# An antibody Fv against Nocardioides pyridoxamine 5'-phosphate oxidase

The binder covers a surface of Nocardioides pyridoxamine 5'-phosphate oxidase formed by the N-terminal tail, the short helix after it, an internal loop and the C-terminal segment. All structures and outcomes described here are model predictions, plausible but untested by experiment.

Target: MSIPVDVADLPAAVAGFEQAFLLTTPRNGERAGRVKAVSVAPVVEGGRVRLPGPGRGTVLNVQDNPEATLLFAPTDPAAHSLLVDGRAEVDGDDVVLVATSAVLHRSHA

Starting design: VH: EVQLQQSGPELVKPGASVKVSCKASGYTFTDSTIYWVKQNHGESLEWIAYIVVRDDDAFYNQKFQGKATVTLDKSSSTAFMHLNSLTSEDSAVYYCARLSIGTGFWGQGTLVTVSA VL: QAVVTQESALTTSPGETVTLTCRSSTGDDVALQGPNWVQEKPDHLFSGLIGVFNYRAPGVPARFSGSLTGDKAVLTITGAQTEDEAIYFCALWDDDDLVFGGGTKLTVL

Folding the sequences together gives this model.
């Protein structure tokens, strides 16, 4: 079950979440197609999200494949997660996700 | 200023088709989801469909599958809704809207009248 | 499937606090994220007031607030003004479908 969220509303959408994960997937190499998930502390500015220091493995994945997803996890397991898809850019040790779409997702119990 | 400007009223015969347009301005069109809503004579609202503009992904209320088709022209920042095989039950005011958790901008409505 | 129920009409006076309710026959989506609230003024003038998670849209007067109580969503107008005379719709997600309530006509005398 998914509710679309406009990218312009990301600052409002993220305000209720305390946990976030950046998901990256390399296209090439031994780990091609394997999702890497890391905890992140996002700084949201409109449609851009800065992810300070997500780790070398994540930076390498972004350089290989800029398509990435940011997952905001709810503390209540019955509540919605927020999924933000976008294209990532490397900025030194940081990753900046330029959001392209977002949805609120909840499974049926 | 965000605006959604809809095409003008339509008077058509049963069995015809109409195309309603919705031109967006004042924001980045590809950042939005456009909803289409039917207002039945005088009161109730029914959701018809929405389209996620960036991905050109349309999602339909099952009640309107086969009746409505929504499309985009990104170059003109315009969304469209086609209604086919019109009957008198399709006479209504139709709205496009940019809806999200923090926004709610509506077009001015397009009256469609189906008359024999 | 779900039926979304609102009061058909309410009357209040300028300066009074009035509450409008919105209930789903299933109840689940009200409890987790709440509805969208939309105002219709004369000449088909629609505007969004409150989004999911009771988020007040930018530019909406602070007298409008949303809350959740049990199986109901509540729109509260604290200190109603004559310009608040309008029809108020709520909309809830039932699985993948957006379902509108029948609307509440608010009269401010």
């Amino acid at each position: 079950m998914s509710i679309p969220v406009d990218v312009a509303d990301l600052p409002a959408a993220v305000a209720g979440f305390e946990q976030a994960f950046l998901l990256t997937t390399p296209r090439n190499g031994e780990r091609a197609g394997r999702v890497k998930a890391v905890s992140v502390a996002p700084v949201v500015e409109g449609g851009r999200v800065r992810l300070p220091g997500p780790g070398r493995g994540t930076v390498l994945n972004v350089q290989d494949n800029p398509e990435a997803t940011l997952l905001f996890a709810p503390t209540d397991p019955a509540a919605h997660s927020l999924l933000v898809d976008g294209r990532a850019e490397v900025d030194g040790d940081d990753v900046v996700l330029v959001a392209t779409s977002a949805v609120l997702h909840r499974s049926h119990a | 200023e965000v605006q959604l400007q809809q095409s003008g009223p339509e008077l058509v015969k049963p069995g015809a088709s109409v195309k309603v347009s919705c031109k967006a301005s004042g924001y980045t069109f590809t950042d939005s989801t456009i909803y289409w809503v039917k207002q039945n004579h005088g009161e109730s609202l029914e959701w018809i469909a929405y389209i996620v503009v960036r991905d050109d992904d349309a999602f339909y209320n099952q009640k309107f599958q086969g009746k409505a088709t929504v499309t985009l022209d990104k170059s003109s920042s315009t969304a469209f809704m086609h209604l086919n095989s019109l009957t008198s039950e399709d006479s209504a005011v139709y709205y496009c809207a940019r809806l999200s958790i923090g926004t709610g901008f509506w077009g001015q409505g397009t009256l469609v009248t189906v008359s024999a | 499937q779900a039926v979304v129920t609102q009061e058909s009409a309410l009357t209040t006076s300028p300066g009074e606090t009035v509450t409008l309710t919105c209930r789903s026959s299933t109840g689940d989506d009200v409890a987790l994220q709440g509805p969208n609230w939309v105002q219709e003024k004369p000449d088909h003038l629609f505007s969004g007031l409150i989004g999911v998670f009771n988020y007040r849209a930018p530019g909406v007067p602070a007298r409008f607030s949303g809350s959740l109580t049990g199986d109901k969503a509540v729109l509260t107008i604290t200190g109603a003004q004559t310009e608040d005379e309008a029809i108020y719709f709520c909309a809830l997600w039932d699985d993948d479908d957006l379902v509108f309530g029948g609307g509440t006509k608010l009269t401010v005398l």

H: and L: mark the binder's heavy and light chains, each numbered sequentially; unprefixed residues belong to the target. Each trial applies several swaps together to the template, the best design so far.

## H:D31T, L:V30A and L:G34L

H:Asp31 grazes Asp6 and Val7, while L:Val30 and L:Gly34 make no lasting contact. Relative to the starting design, the swaps seem to strongly favor complex formation, and all enter the template.

L:Leu34 now rests against Ile3 and His80, and L:Phe53 reaches Phe17, although L:Asp29 loses its salt bridge to Arg106. H:Thr31 remains peripheral and L:Ala30 makes no contact. Added nonpolar packing and less negative charge beside Asp6 may both help.

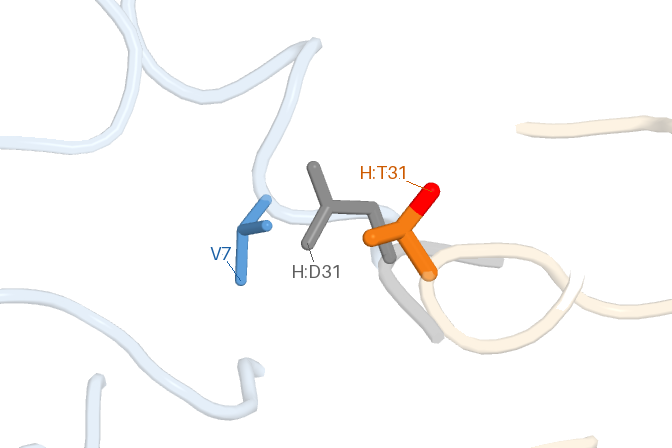
H:D31T beside Val7, with the old side chain gray, the new one orange and target residues blue. These views use one predicted model apiece and draw its polar contacts as dashes; the text follows the consensus of the predictions, so the two can differ.

## H:S32R, H:R54Q and H:S100Y

H:Ser32 brushes Asp6, H:Arg54 lies against Thr100, and H:Ser100 hydrogen-bonds to Asp9 and the Asp6 backbone. With these swaps applied, predicted binding is reduced, and the template stands.

H:Arg32 pairs with Asp9 and H:Gln54 bonds to the Thr100 backbone. However, H:Tyr100 trades serine's hydrogen bonds for packing on Val5, and the salt bridge from H:Arg98 to Asp6 disappears. A bulky ring probably disrupts this polar network.

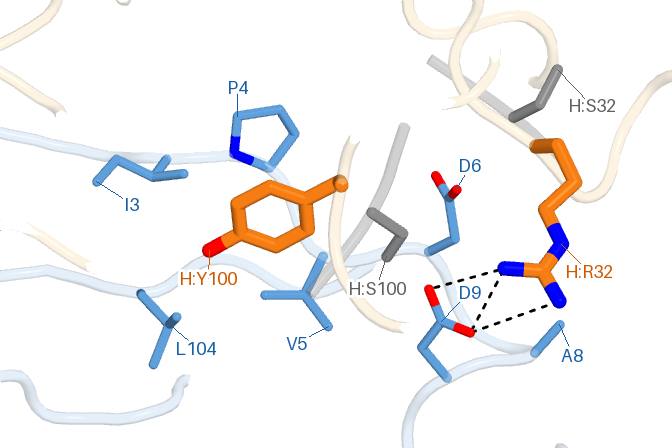
H:S100Y and H:S32R near Val5, Asp6 and Asp9.

## H:I101M, L:D29E and L:L32G

H:Ile101 sits against Val5, Ala12 and Ala13, and L:Leu32 against Ala78, Ala79 and Arg106; L:Asp29 has no steady partner. The computed binding outlook is negative, so nothing is kept.

H:Met101 adds contact with Asp9, and L:Glu29 finds no partner. L:Gly32 gives up leucine's packing and holds Arg106 only through a backbone hydrogen bond. Glycine may make this loop too flexible.

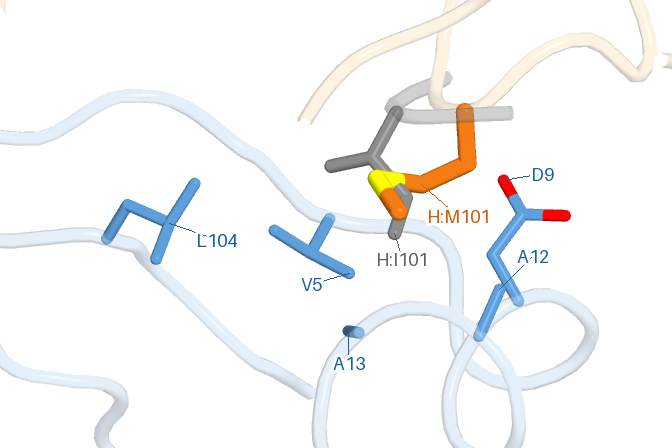
H:I101M among Val5, Asp9, Ala12 and Ala13.

## H:T31R, H:Y50F and L:L32G

H:Thr31 skims Asp6 and Val7, H:Tyr50 leans on Pro4, and L:Leu32 covers Ala78, Ala79 and Arg106. Relative to the template, the swaps seem to disfavor complex formation and are dropped.

H:Arg31 bonds to the Ala99 backbone and H:Phe50 keeps Pro4, but H:Thr33 loses a hydrogen bond to Asp6. L:Gly32 behaves as before; its recurrence makes it a suspect, though it is never tested alone.

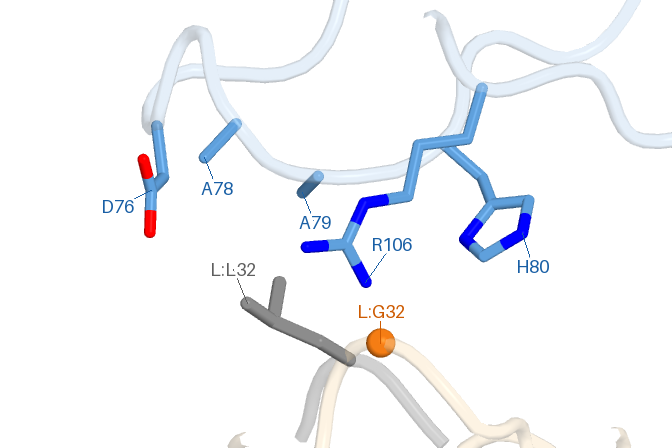
L:L32G near Ala78, Ala79 and Arg106.

## H:I101M, L:A57M and L:L98I

H:Ile101 contacts Val5, Ala12 and Ala13, whereas L:Ala57 and L:Leu98 have no steady partners. With these swaps applied, modelled binding is enhanced, and this design becomes the template.

H:Met101 lies along Asp9, Ala12 and Ala13, and its backbone hydrogen-bonds to Asp9. H:Thr31 takes over from H:Thr33 in bonding to Asp6 and packs against Val7. The light-chain swaps add no contacts. Flexible methionine plausibly fits the helix face well, and its earlier setback may reflect the accompanying swaps.

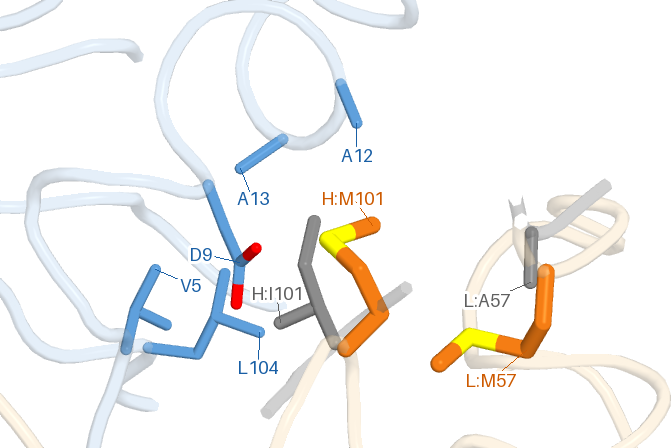
H:I101M and L:A57M, with Asp9, Ala12, Ala13 and Leu104.

## H:R54Y, L:L34H and L:Y55L

H:Arg54 meets Thr100, L:Leu34 meets Ile3 and His80, and L:Tyr55 meets Ala12. The predicted binding outlook is strongly negative, and the template is retained.

Each replacement keeps its partners, and L:His34 adds Leu104. The binder shifts, however, gaining contacts at Arg106 while H:Thr31 loses its bond to Asp6. Polar histidine may suit the space beside Ile3 less well than leucine.

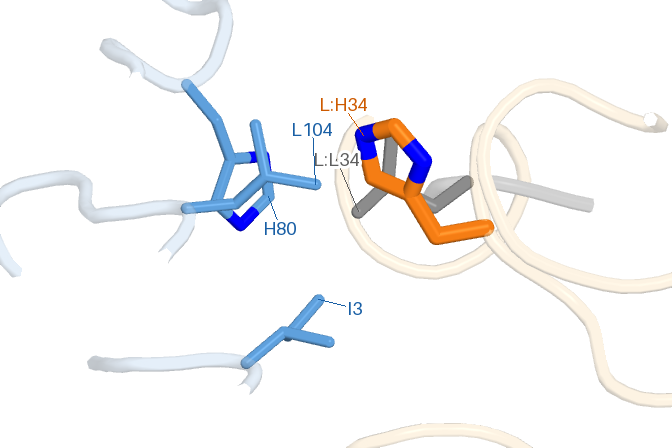
L:L34H beside Ile3, His80 and Leu104.

## H:T31D, H:V52I and L:D29A

H:Thr31 bonds to Asp6 and touches Val7, H:Val52 rests on Pro4, and L:Asp29 is unengaged. Relative to the template, the swaps seem to strongly disfavor complex formation and are discarded.

H:Ile52 keeps Pro4 and L:Ala29 stays unengaged. H:Asp31 still touches Val7 but loses the hydrogen bond. It replaces a hydroxyl donor with a carboxylate that probably repels Asp6.

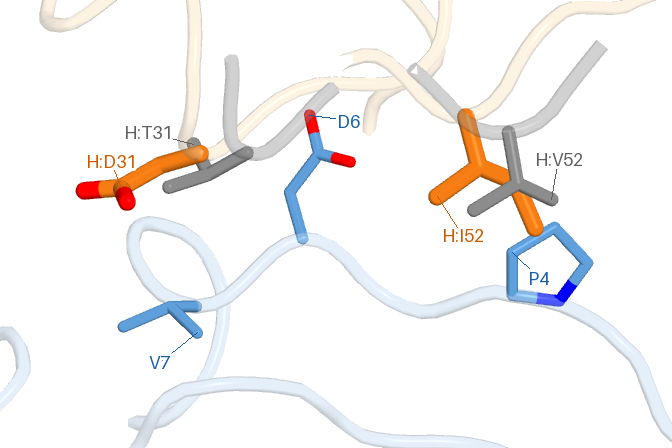
H:T31D and H:V52I near Pro4, Asp6 and Val7.

## H:G104F, L:L32Q and L:Q33R

H:Gly104 and L:Gln33 make no steady contact; L:Leu32 packs against Ala78, Ala79 and Arg106, with a backbone bond to the last. With these swaps applied, binding is expected to be enhanced, and all are carried forward.

H:Phe104 stays off the target, while L:Gln32 and L:Arg33 only graze it. L:Asp96 gains contact with Met1, but some packing on Ile3 and Pro4 is lost. The contacts do not explain the gain, though they suggest that leucine's packing at L:32 is dispensable.

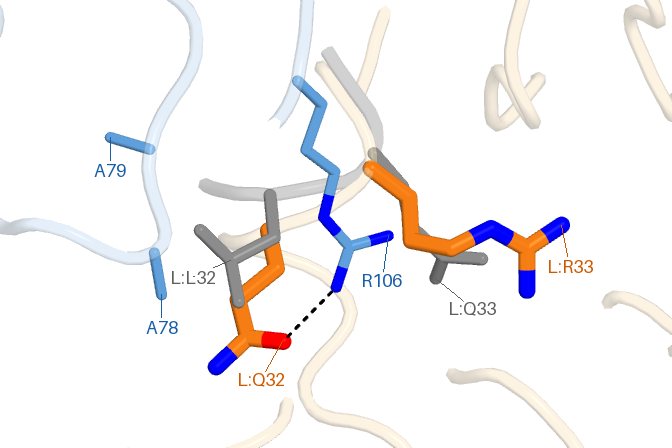
L:L32Q and L:Q33R near Ala78, Ala79 and Arg106.

## H:T31D, H:M101F and L:Q32L

H:Thr31 engages Asp6 and Val7, H:Met101 engages Asp9, Ala12 and Ala13, and L:Gln32 skims Ala78, His80 and Arg106. The computed binding outlook is strongly negative, leaving the template unchanged.

H:Asp31 loses contact altogether. H:Phe101 covers Val5 and both alanines but releases Asp9, while L:Leu32 regains Ala78 and Ala79. That packing apparently cannot offset weaker engagement of the target's aspartates.

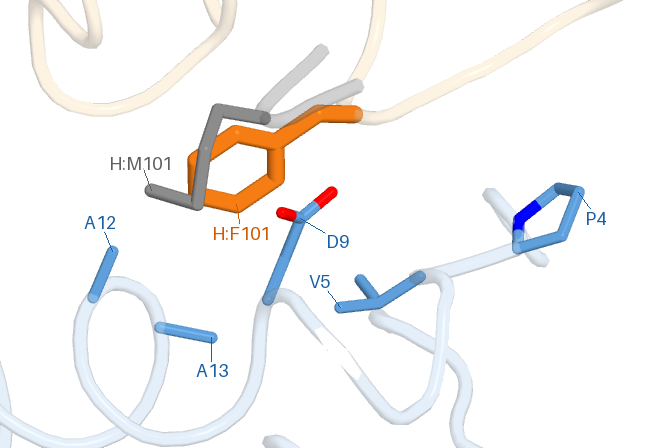
H:M101F near Val5, Asp9, Ala12 and Ala13.

## H:T31D, H:R54Y and H:M101F

The original residues hydrogen-bond to Asp6, the Thr100 backbone and Asp9, respectively. Relative to the template, the swaps seem to strongly disfavor complex formation, and none is kept.

The model gives no reliable placement of the binder, so new contacts cannot be assigned. Disturbing these polar anchors together is a plausible cause.

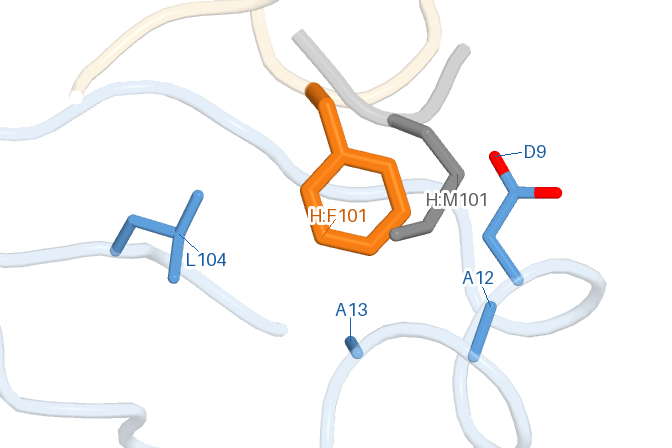
H:M101F with Asp9, Ala12, Ala13 and Leu104.

## H:R54M, H:L99Y and L:D95N

H:Arg54 bonds to the Thr100 backbone, H:Leu99 rests on Pro4, and L:Asp95 touches Met1 and hydrogen-bonds to His108. With these swaps applied, predicted binding is sharply reduced, and the template stays.

The binding mode becomes uncertain. Methionine lacks arginine's hydrogen-bond donors, tyrosine may crowd Pro4, and neutral asparagine may partner His108 less well than aspartate.

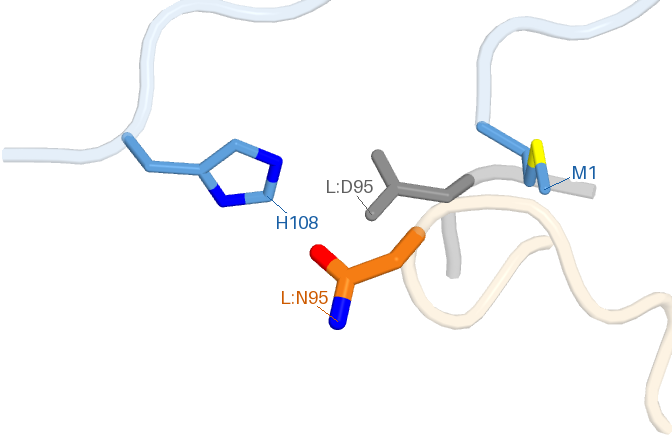
L:D95N overlaid on the template's pose, beside Met1 and His108.

## H:Y50A, H:R98L and L:Y55L

H:Tyr50 brushes Ser2 and Pro4, H:Arg98 forms a salt bridge with Asp6, and L:Tyr55 covers Ala12. The modelled binding outlook is strongly negative, and the swaps are set aside.

No dependable arrangement emerges. Leucine cannot balance the charge of Asp6, and removing the aromatic rings may leave gaps.

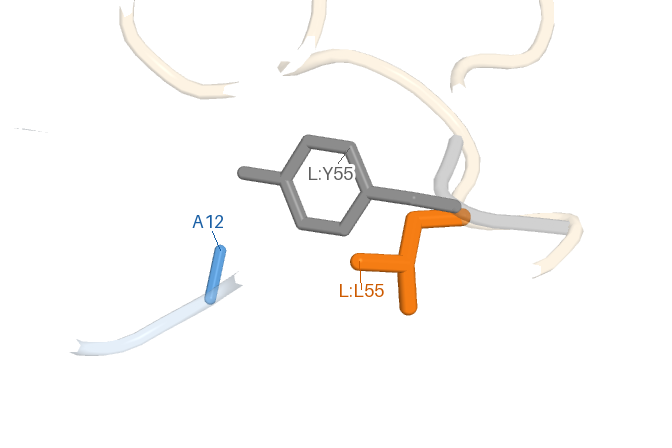
L:Y55L overlaid on the template's pose, beside Ala12.

## H:T33Y, H:M101H and L:V52Y

H:Thr33 rests on Pro4, H:Met101 spans Asp9, Ala12 and Ala13, and L:Val52 grazes Leu104. Relative to the template, the swaps seem to strongly disfavor complex formation and are not adopted.

H:His101 keeps Asp9 but leaves both alanines, while H:Tyr33 adds Asp6 and L:Tyr52 packs against Ala13 and Leu104. The binder moves, separating H:Ser100 from its Asp9 bond and L:Phe53 from Phe17. The larger rings probably displace a better fit.

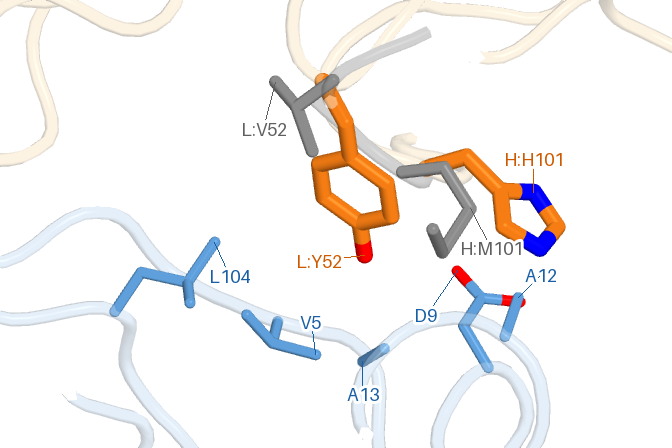
H:M101H and L:V52Y near Asp9, Ala12, Ala13 and Leu104.

## H:T31Y, L:L34H and L:D95I

H:Thr31 contacts Asp6 and Val7, L:Leu34 contacts His80, and L:Asp95 contacts Met1 and His108. With these swaps applied, computed binding is greatly reduced, so the template is kept.

The model cannot place this variant with confidence. Isoleucine's side chain cannot hydrogen-bond to His108, and tyrosine may be too long to reproduce threonine's bond to Asp6.

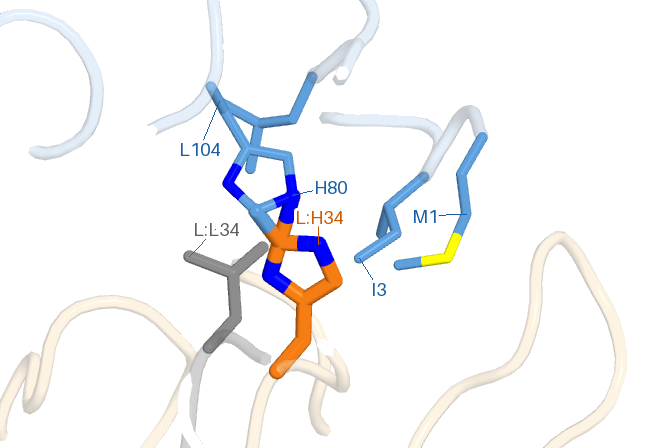
L:L34H with Ile3, His80 and Leu104.

## H:Y50E, L:Y55S and L:D95L

H:Tyr50 skims Ser2 and Pro4, L:Tyr55 lies over Ala12, and L:Asp95 engages Met1 and His108. The predicted binding outlook is strongly negative, and the template again stands.

The complex is too uncertain for contacts to be read. Polar side chains replace aromatic ones beside nonpolar target residues, while leucine removes an acceptor for His108; any of these could contribute.

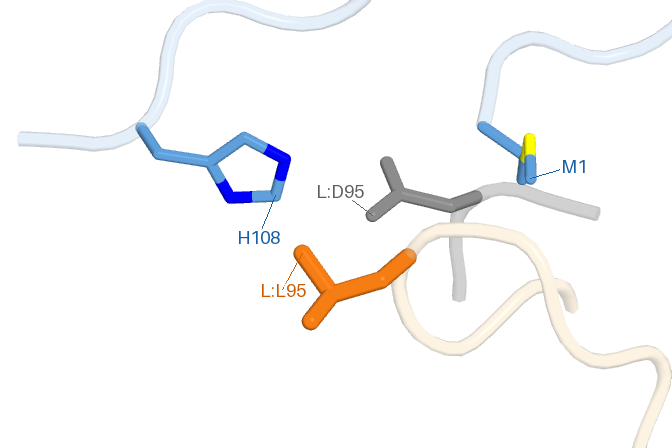
L:D95L overlaid on the template's pose, beside Met1 and His108.

## The resulting design

The best design carries H:D31T, H:I101M, H:G104F, L:V30A, L:L32Q, L:Q33R, L:G34L, L:A57M and L:L98I. Its interface is modelled with confidence, and it is predicted to bind far better than the starting design.

Sequence: VH: EVQLQQSGPELVKPGASVKVSCKASGYTFTTSTIYWVKQNHGESLEWIAYIVVRDDDAFYNQKFQGKATVTLDKSSSTAFMHLNSLTSEDSAVYYCARLSMGTFFWGQGTLVTVSA VL: QAVVTQESALTTSPGETVTLTCRSSTGDDAAQRLPNWVQEKPDHLFSGLIGVFNYRMPGVPARFSGSLTGDKAVLTITGAQTEDEAIYFCALWDDDDIVFGGGTKLTVL

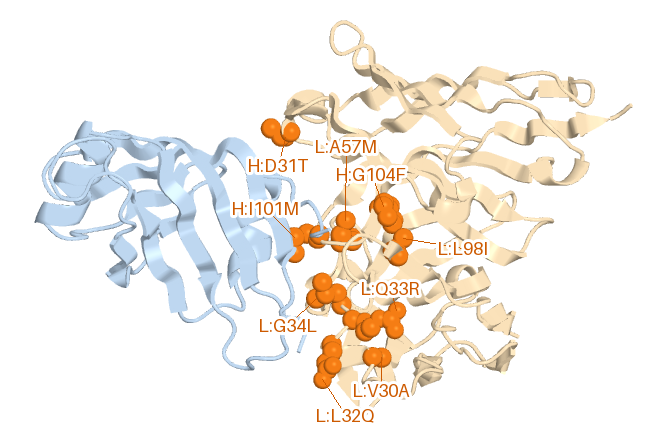
The whole final complex, with the target pale blue, the binder pale orange and the side chains that differ from the start as orange spheres.

## What the target wants from a binder

Because no swap is tested alone, preferences at individual positions remain inferences. The predictions favor polar partners for the target's aspartates: a small hydroxyl at H:31 and a positive charge at H:98 for Asp6, and serine at H:100 for Asp9. They also favor arginine at H:54 for the Thr100 backbone and aspartate at L:95 for His108.

Around these anchors, the favored design offers nonpolar packing. Flexible methionine at H:101 follows Ala12 and Ala13, H:Thr33 and H:Leu99 meet Pro4, and L:Leu34 meets His80. Aromatic rings at L:53, L:55 and L:93 cover Phe17 and Leu104, Ala12, and Ile3, respectively. Close packing on Ala78 and Ala79 appears optional.

The predictions argue against an acid at H:31, rings at H:100 or H:101, glycine at L:32, histidine at L:34, and replacing H:Arg54, L:Tyr55 or L:Asp95. Extra contacts do not seem to help when they come at the expense of the bonds to Asp6 and Asp9.